Researcher: An arginine on a helix of the target, a DUF7673 domain-containing protein from Pseudomonas, meets both the backbone and an aspartate of the starting nanobody.

The target is: MNIPTHQQLIIAAFLELEEVAYTHSNQGRRAREFLLSFHDNRKVDIFGFVSLDEKLQRCVMLLIESHINSPHCISLIFKSRLIELSNFEDM

The starting nanobody is: QLQLQESGPGLVKPSETLSLTCTVSGGSIRSLKSAWGWIRQPPGKGLEWIGHIFFDGLTLYNPSLENRVTISVDTSKNQFSLKLSSVTAADTAVYYCARLDYSYLDISLGDVRGQGTLVTVSS

This is the structural model for those sequences.
């Protein structure tokens, strides 16, 4: 029995970006800024996506697609995680 | 090494709630990319994914069961649990708890699994 593949992929994409977002690297900053845009509606520099490695770029594309299809789903599903990430950024 | 152990009553009356707990040892339930899940196997049938939960409460349920299922996590006890309400004979199965690692694409049945516990729904 398989769980829904699309929803599972969205969760996996968020978790991949989240893991990197907790680092102080350039990739970490780009991932963090992107994820937090679902939380606080900040603007994101599209040229920052070019600097992400290919796996992270795919994760970004999946989350953008999910957002376009259902504009509040990322912010609601991952609310707790986005709040924690926002707290990390403020430190 | 990580080990999972199911516990709970093996007999549940129809219309009541099936309740199981999984105790995690040899590792922490607090992990960003691990989900903690329940699967079951009715007699003579294949494995059925019930749902899973992350340490922060993010939860995913099998749509066919979501109206009757609640999965919870208690990080202080390193445990997670299953409640399945309004049970019938169709819910008789071997129930397994499992760790699902979202680092792997094939996560539906878990990469670490308990030994299983038979739960019978009977008058």
């Amino acid at each position: 029995m398989n769980i829904p593949t699309h929803q599972q992929l969205i969760i996996a994409a968020f978790l991949e970006l989240e893991e990197v977002a907790y680092t102080h690297s350039n990739q970490g900053r780009r991932a963090r800024e992107f994820l937090l845009s679902f939380h606080d509606n900040r603007k994101v520099d599209i040229f920052g996506f070019v600097s992400l490695d290919e796996k992270l770029q795919r994760c970004v594309m999946l989350l953008i697609e999910s957002h376009i299809n259902s504009p509040h789903c990322i912010s609601l599903i991952f609310k707790s995680r986005l709040i924690e990430l926002s707290n990390f950024e403020d430190m | 090494q990580l080990q999972l152990q199911e516990s709970g009553p093996g007999l549940v009356k129809p219309s009541e709630t099936l309740s199981l707990t999984c105790t995690v040892s040899g590792g922490s339930i607090r992990s960003l990319k691990s989900a903690w899940g329940w699967i079951r196997q009715p007699p003579g049938k294949g494995l059925e994914w019930i749902g899973h939960i992350f340490f922060d409460g993010l939860t995913l349920y099998n749509p066919s069961l979501e109206n009757r299922v609640t999965i919870s996590v208690d990080t202080s006890k390193n445990q997670f649990s299953l409640k399945l309400s309004s049970v019938t004979a169709a819910d008789t199965a071997v129930y397994y708890c499992a760790r699902l690692d979202y680092s792997y694409l094939d996560i539906s049945l878990g990469d670490v699994r308990g030994q299983g516990t038979l739960v019978t729904v009977s008058s």

What else touches?

Modeller: Numbering sequentially along each chain, that arginine is Arg81. The binder's Phe54 and Tyr102 cover target Ile11 and Leu15, while its Lys33 pairs with target Glu16 and Glu19. All structures and binding changes here come from a prediction model's assessment of each variant, not from measurement.

Researcher: What does Leu109Phe do in CDR3? The leucine only grazes target Met1.

Modeller: Predicted binding is about the same, so the baseline stays. The phenylalanine rests against Met1 and binder Leu58 gains target Ile77, but these contacts apparently add little.

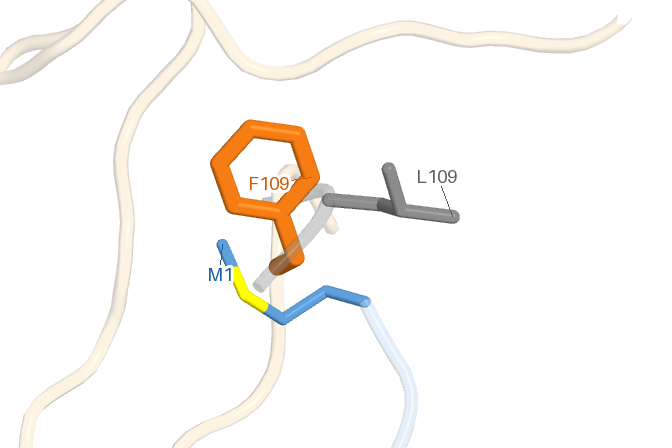
Leu109Phe beside target Met1, with the old side chain gray, the new one orange and the target blue. Dashes in these pictures mark polar contacts in a single prediction; the text follows the consensus of the predictions, so the two can differ.

Researcher: And Leu105Gln, where the CDR3 leucine lies against target Leu9?

Modeller: This mutant is a better predicted binder and becomes the baseline. The glutamine has no steady partner, but binder Leu32 gains target Glu18, and binder Leu58 trades target Phe78 for Ile77. A polar residue may suit this position, though the contacts leave the cause unclear.

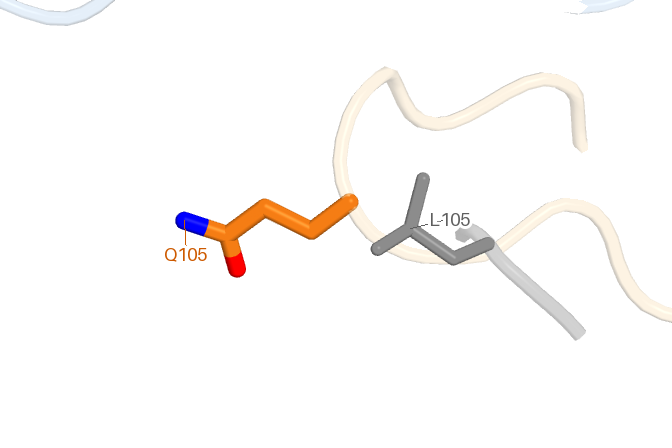
Leu105Gln, with the old binder laid onto the new pose.

Researcher: In CDR1, Leu32 touches target Glu18 and Tyr22, and its backbone hydrogen-bonds to Arg81. What about Leu32Glu?

Modeller: It is far less likely to bind, by the model, which cannot place it reliably. Glutamate probably sacrifices hydrophobic packing while bringing a negative charge near Glu18.

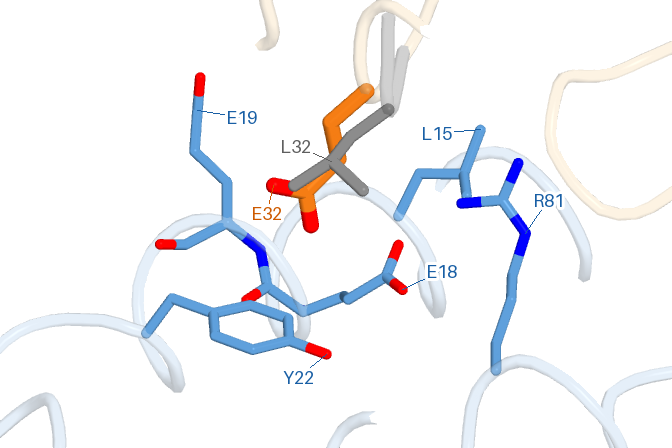
Leu32Glu laid onto the earlier pose, near target Glu18, Tyr22 and Arg81.

Researcher: Ser103Val changes a CDR3 serine that just brushes target Ala12.

Modeller: That is expected to hurt badly, and no convincing complex emerges. So faint a contact hardly explains it; perhaps branched valine crowds the site or distorts the loop.

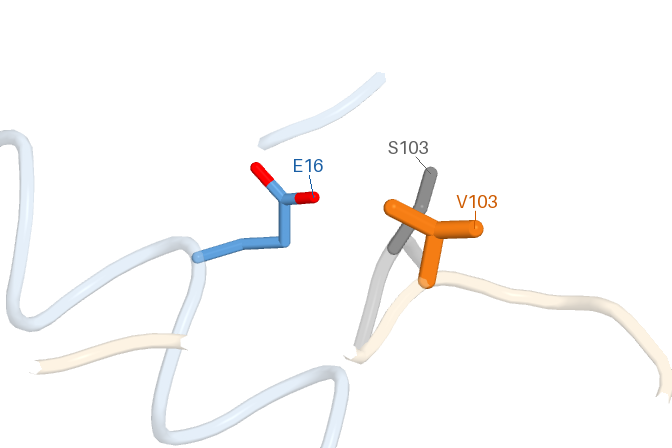
Ser103Val near target Glu16.

Researcher: Ile107 in CDR3 sits against target Pro4, Gln8 and Ala12. How does Ile107Gln fare?

Modeller: It is a far poorer predicted binder, without a dependable pose. A polar amide is presumably a poor substitute for hydrocarbon against proline and alanine.

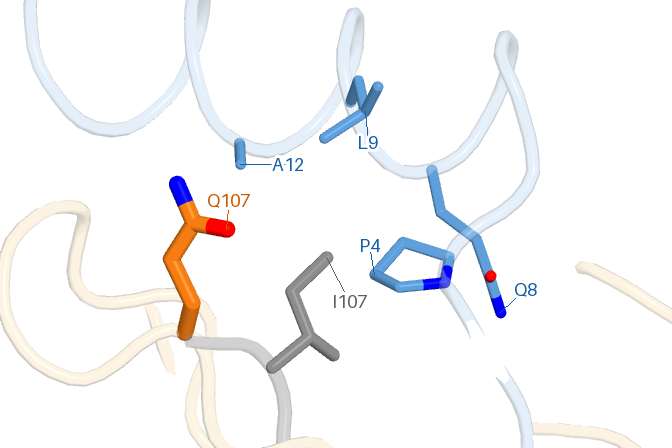
Ile107Gln among target Pro4, Gln8, Leu9 and Ala12.

Researcher: And Ile107Val, at that same patch?

Modeller: The mutant is predicted to bind more weakly. Valine keeps no steady contact. Binder Tyr102 loses its hydrogen bond to target Gln8 and binder Tyr104 leaves target Ala13, although binder Leu58 regains target Phe78. Together, the two mutants suggest that this position needs both hydrophobicity and reach.

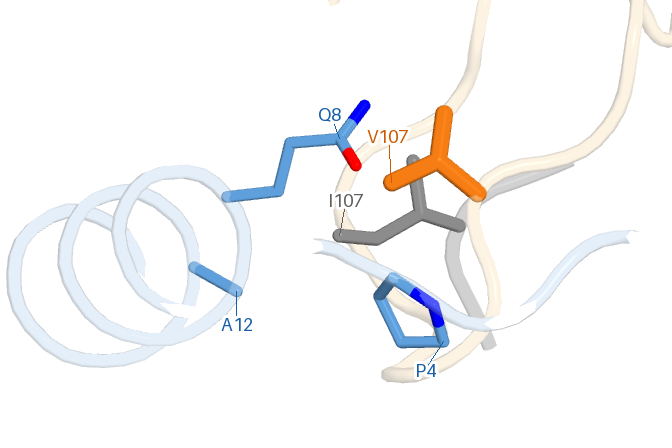
Ile107Val with target Pro4, Gln8 and Ala12.

Researcher: What about Tyr104Ala? That CDR3 tyrosine leans on target Ala13 and Cys59.

Modeller: It is inferior by the score. Alanine holds neither contact, and binder Leu58 and Leu60 pick up target Phe78 and Gln7, respectively, without making up the loss. The ring probably covers surface that a methyl group cannot.

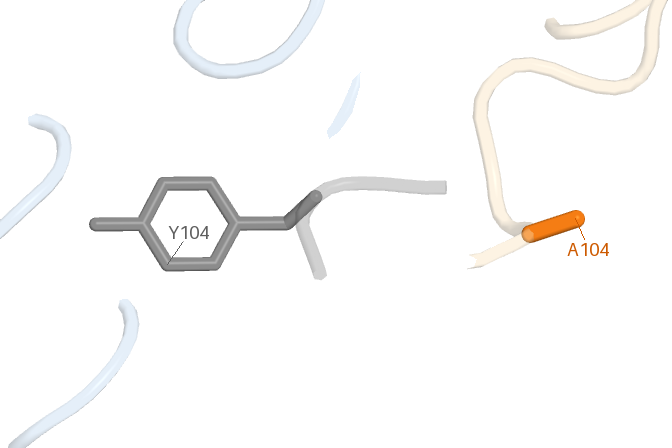
Tyr104Ala, with the old binder laid onto the new pose.

Researcher: In CDR2, Leu58 contacts target Ile11 and Ile77. What happens with Leu58Ile?

Modeller: Binding is predicted to be much weaker, and the pose becomes uncertain. The two residues match in size, so shape is the likely cause: branching next to the backbone may fit poorly here.

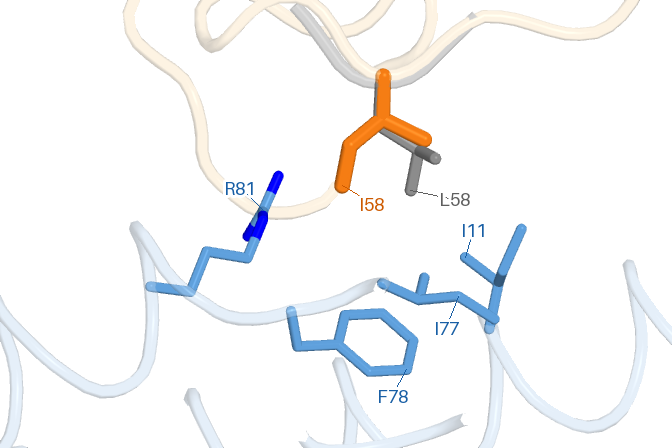
Leu58Ile laid onto the earlier pose, near target Ile11, Ile77 and Phe78.

Researcher: Phe55Tyr adds a hydroxyl to a CDR2 ring that scarcely reaches target Arg81.

Modeller: This mutant is predicted to bind more tightly, so Tyr55 joins Gln105 in the baseline. The tyrosine lies against Arg81 and hydrogen-bonds to target Glu84, which also gains a salt bridge from binder Arg30. The hydroxyl plausibly anchors the ring on this charged patch.

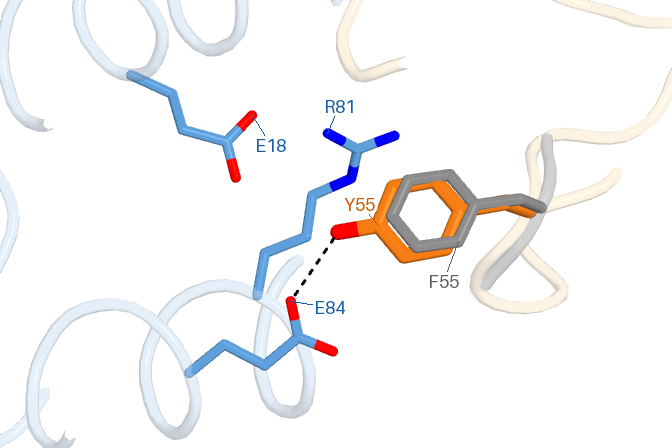
Phe55Tyr with target Glu18, Arg81 and Glu84.

Researcher: Binder Tyr104 now touches target Ala12, Ala13, Glu16 and Cys59. What does Tyr104Phe do?

Modeller: It is about level by the score, and tyrosine stays. Phenylalanine keeps those contacts and adds target Leu62. Set beside the alanine mutant, this suggests the ring matters more than its hydroxyl.

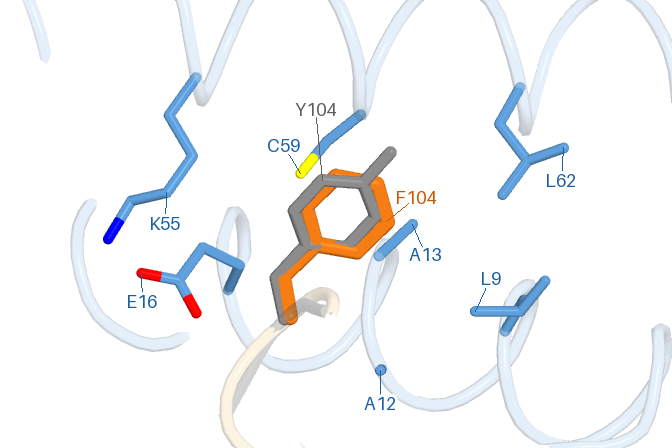
Tyr104Phe among target Ala12, Ala13, Glu16, Cys59 and Leu62.

Researcher: And Leu100Pro, at a CDR3 position with no lasting target contact?

Modeller: The mutation is expected to hurt greatly, leaving no trustworthy pose. Contacts do not explain this, but proline restricts the backbone and removes an amide hydrogen, which could reshape CDR3.

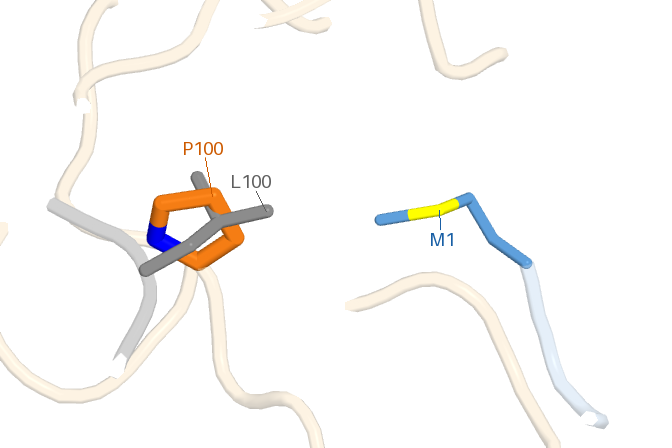
Leu100Pro laid onto the earlier pose, with target Met1.

Researcher: His52 in CDR2 only skims target Gln8. How about His52Ser?

Modeller: That gives a much poorer predicted binder, with no assured placement. The direct contact seems too slight to account for it; the histidine may instead support neighbouring binder side chains.

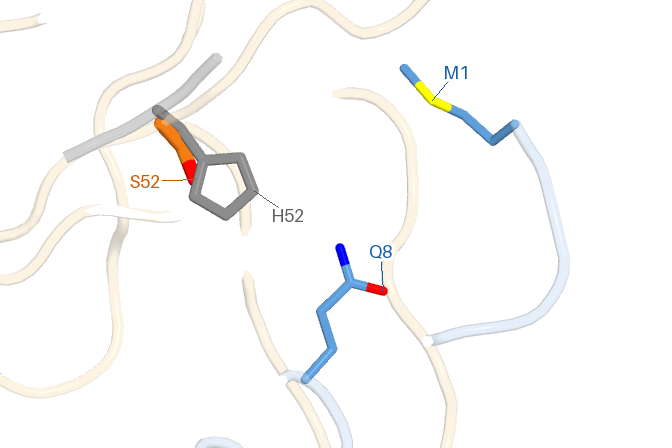
His52Ser near target Met1 and Gln8.

Researcher: Gly110Ser changes a CDR3 glycine without a steady target partner.

Modeller: It is superior by the score and is carried into the baseline. Serine has no steady partner either. However, binder Tyr55 now also packs against target Glu84, and binder Tyr104 exchanges target Ala12 and Ala13 for Arg58 and a backbone hydrogen bond to Glu16. Serine may act indirectly by limiting the loop's flexibility.

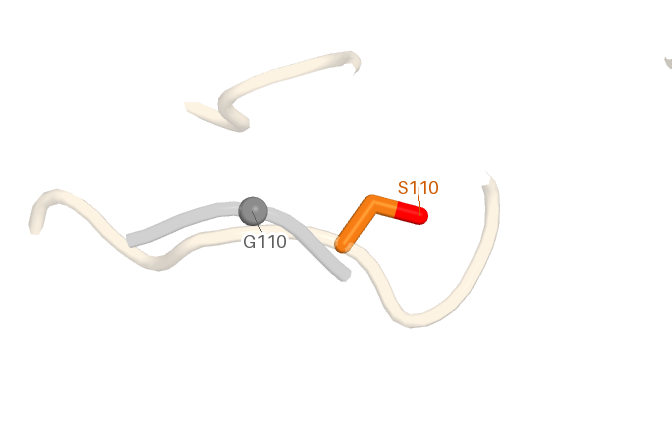
Gly110Ser in close-up.

Researcher: Asp56 in CDR2 hydrogen-bonds to target Ser80 and rests on Arg81, forming a salt bridge. What about Asp56Ser?

Modeller: By the model, this mutant is far less likely to bind, and its position is unresolved. Shorter, neutral serine cannot replace the charge pairing, which probably explains the loss.

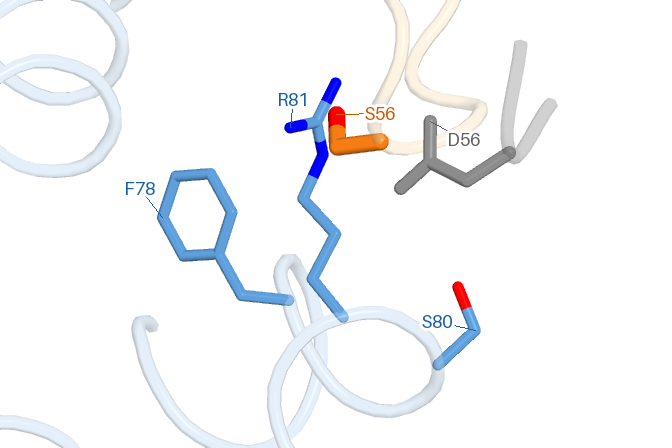
Asp56Ser laid onto the earlier pose, near target Phe78, Ser80 and Arg81.

Researcher: And Arg30Thr, where the CDR1 arginine forms a salt bridge with target Glu84?

Modeller: It is predicted to bind far more weakly, with no reliable arrangement on the target. Threonine presumably lacks the charge and length to engage Glu84.

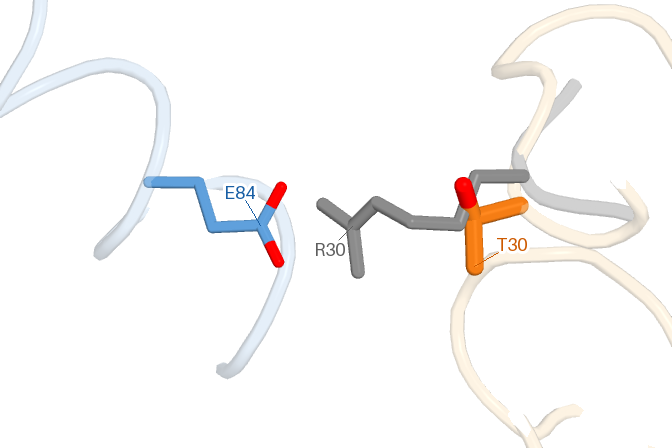
Arg30Thr laid onto the earlier pose, with target Glu84.

Researcher: Leu60 in CDR2 nestles against target Gln8 and Ile11. How does Leu60Arg do?

Modeller: It is far inferior by the score, and no credible pose results. A long, charged side chain is probably hard to accommodate against hydrophobic Ile11.

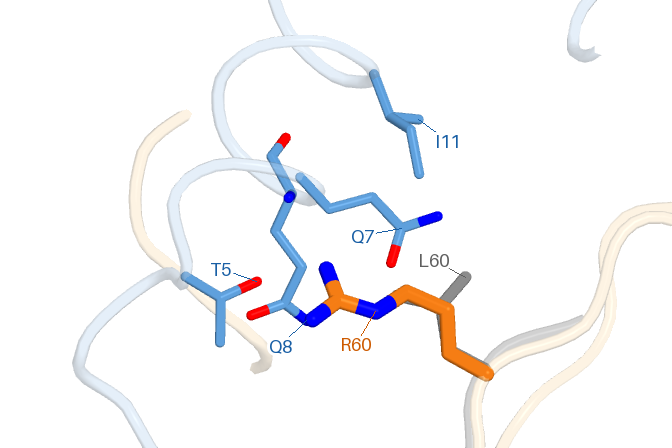
Leu60Arg laid onto the earlier pose, near target Gln7, Gln8 and Ile11.

Researcher: Which design is best overall?

Modeller: Phe55Tyr + Leu105Gln + Gly110Ser is a far better predicted binder than the start, and its interface is modelled with confidence.

Its sequence is: QLQLQESGPGLVKPSETLSLTCTVSGGSIRSLKSAWGWIRQPPGKGLEWIGHIFYDGLTLYNPSLENRVTISVDTSKNQFSLKLSSVTAADTAVYYCARLDYSYQDISLSDVRGQGTLVTVSS

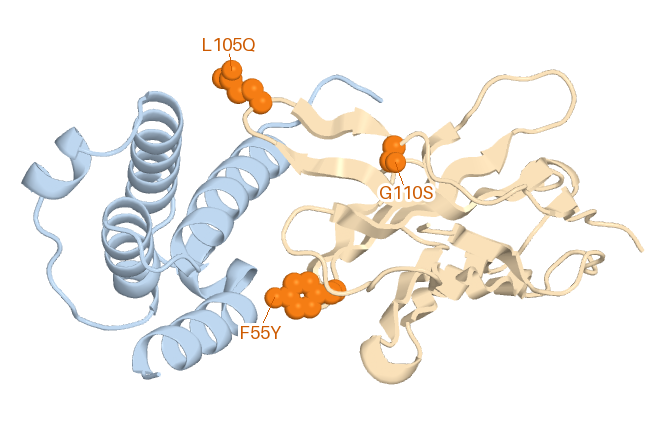
The whole final complex, with the target pale blue, the binder pale orange and the mutated side chains as orange spheres.

Researcher: So what does this target want from a binder?

Modeller: The predictions favor a closely fitted hydrophobic centre flanked by complementary charges. The binder's aromatic Phe54 and Tyr102 cover target Ile11 and Leu15, with leucines at binder positions 58 and 60 also meeting Ile11. In CDR3, position 107 prefers isoleucine's reach and position 104 a ring.

Around that centre, the binder offers acidic Asp56 to target Arg81, basic Arg30 and the Tyr55 hydroxyl to target Glu84, and Lys33 to target Glu16 and Glu19. Binder Leu32 supplies hydrophobic packing against target Tyr22. The model also prefers serine at binder position 110 and glutamine at 105, which touches target Leu9 in the final complex.

The predictions argue against charge at binder positions 32 or 60, at least as glutamate and arginine respectively, and against losing the salt bridges at 30 or 56, shrinking 104 or 107, or moving the branch at 58. They also disfavor serine at 52, proline at 100 and valine at 103, so a residue with little target contact is not necessarily free to change.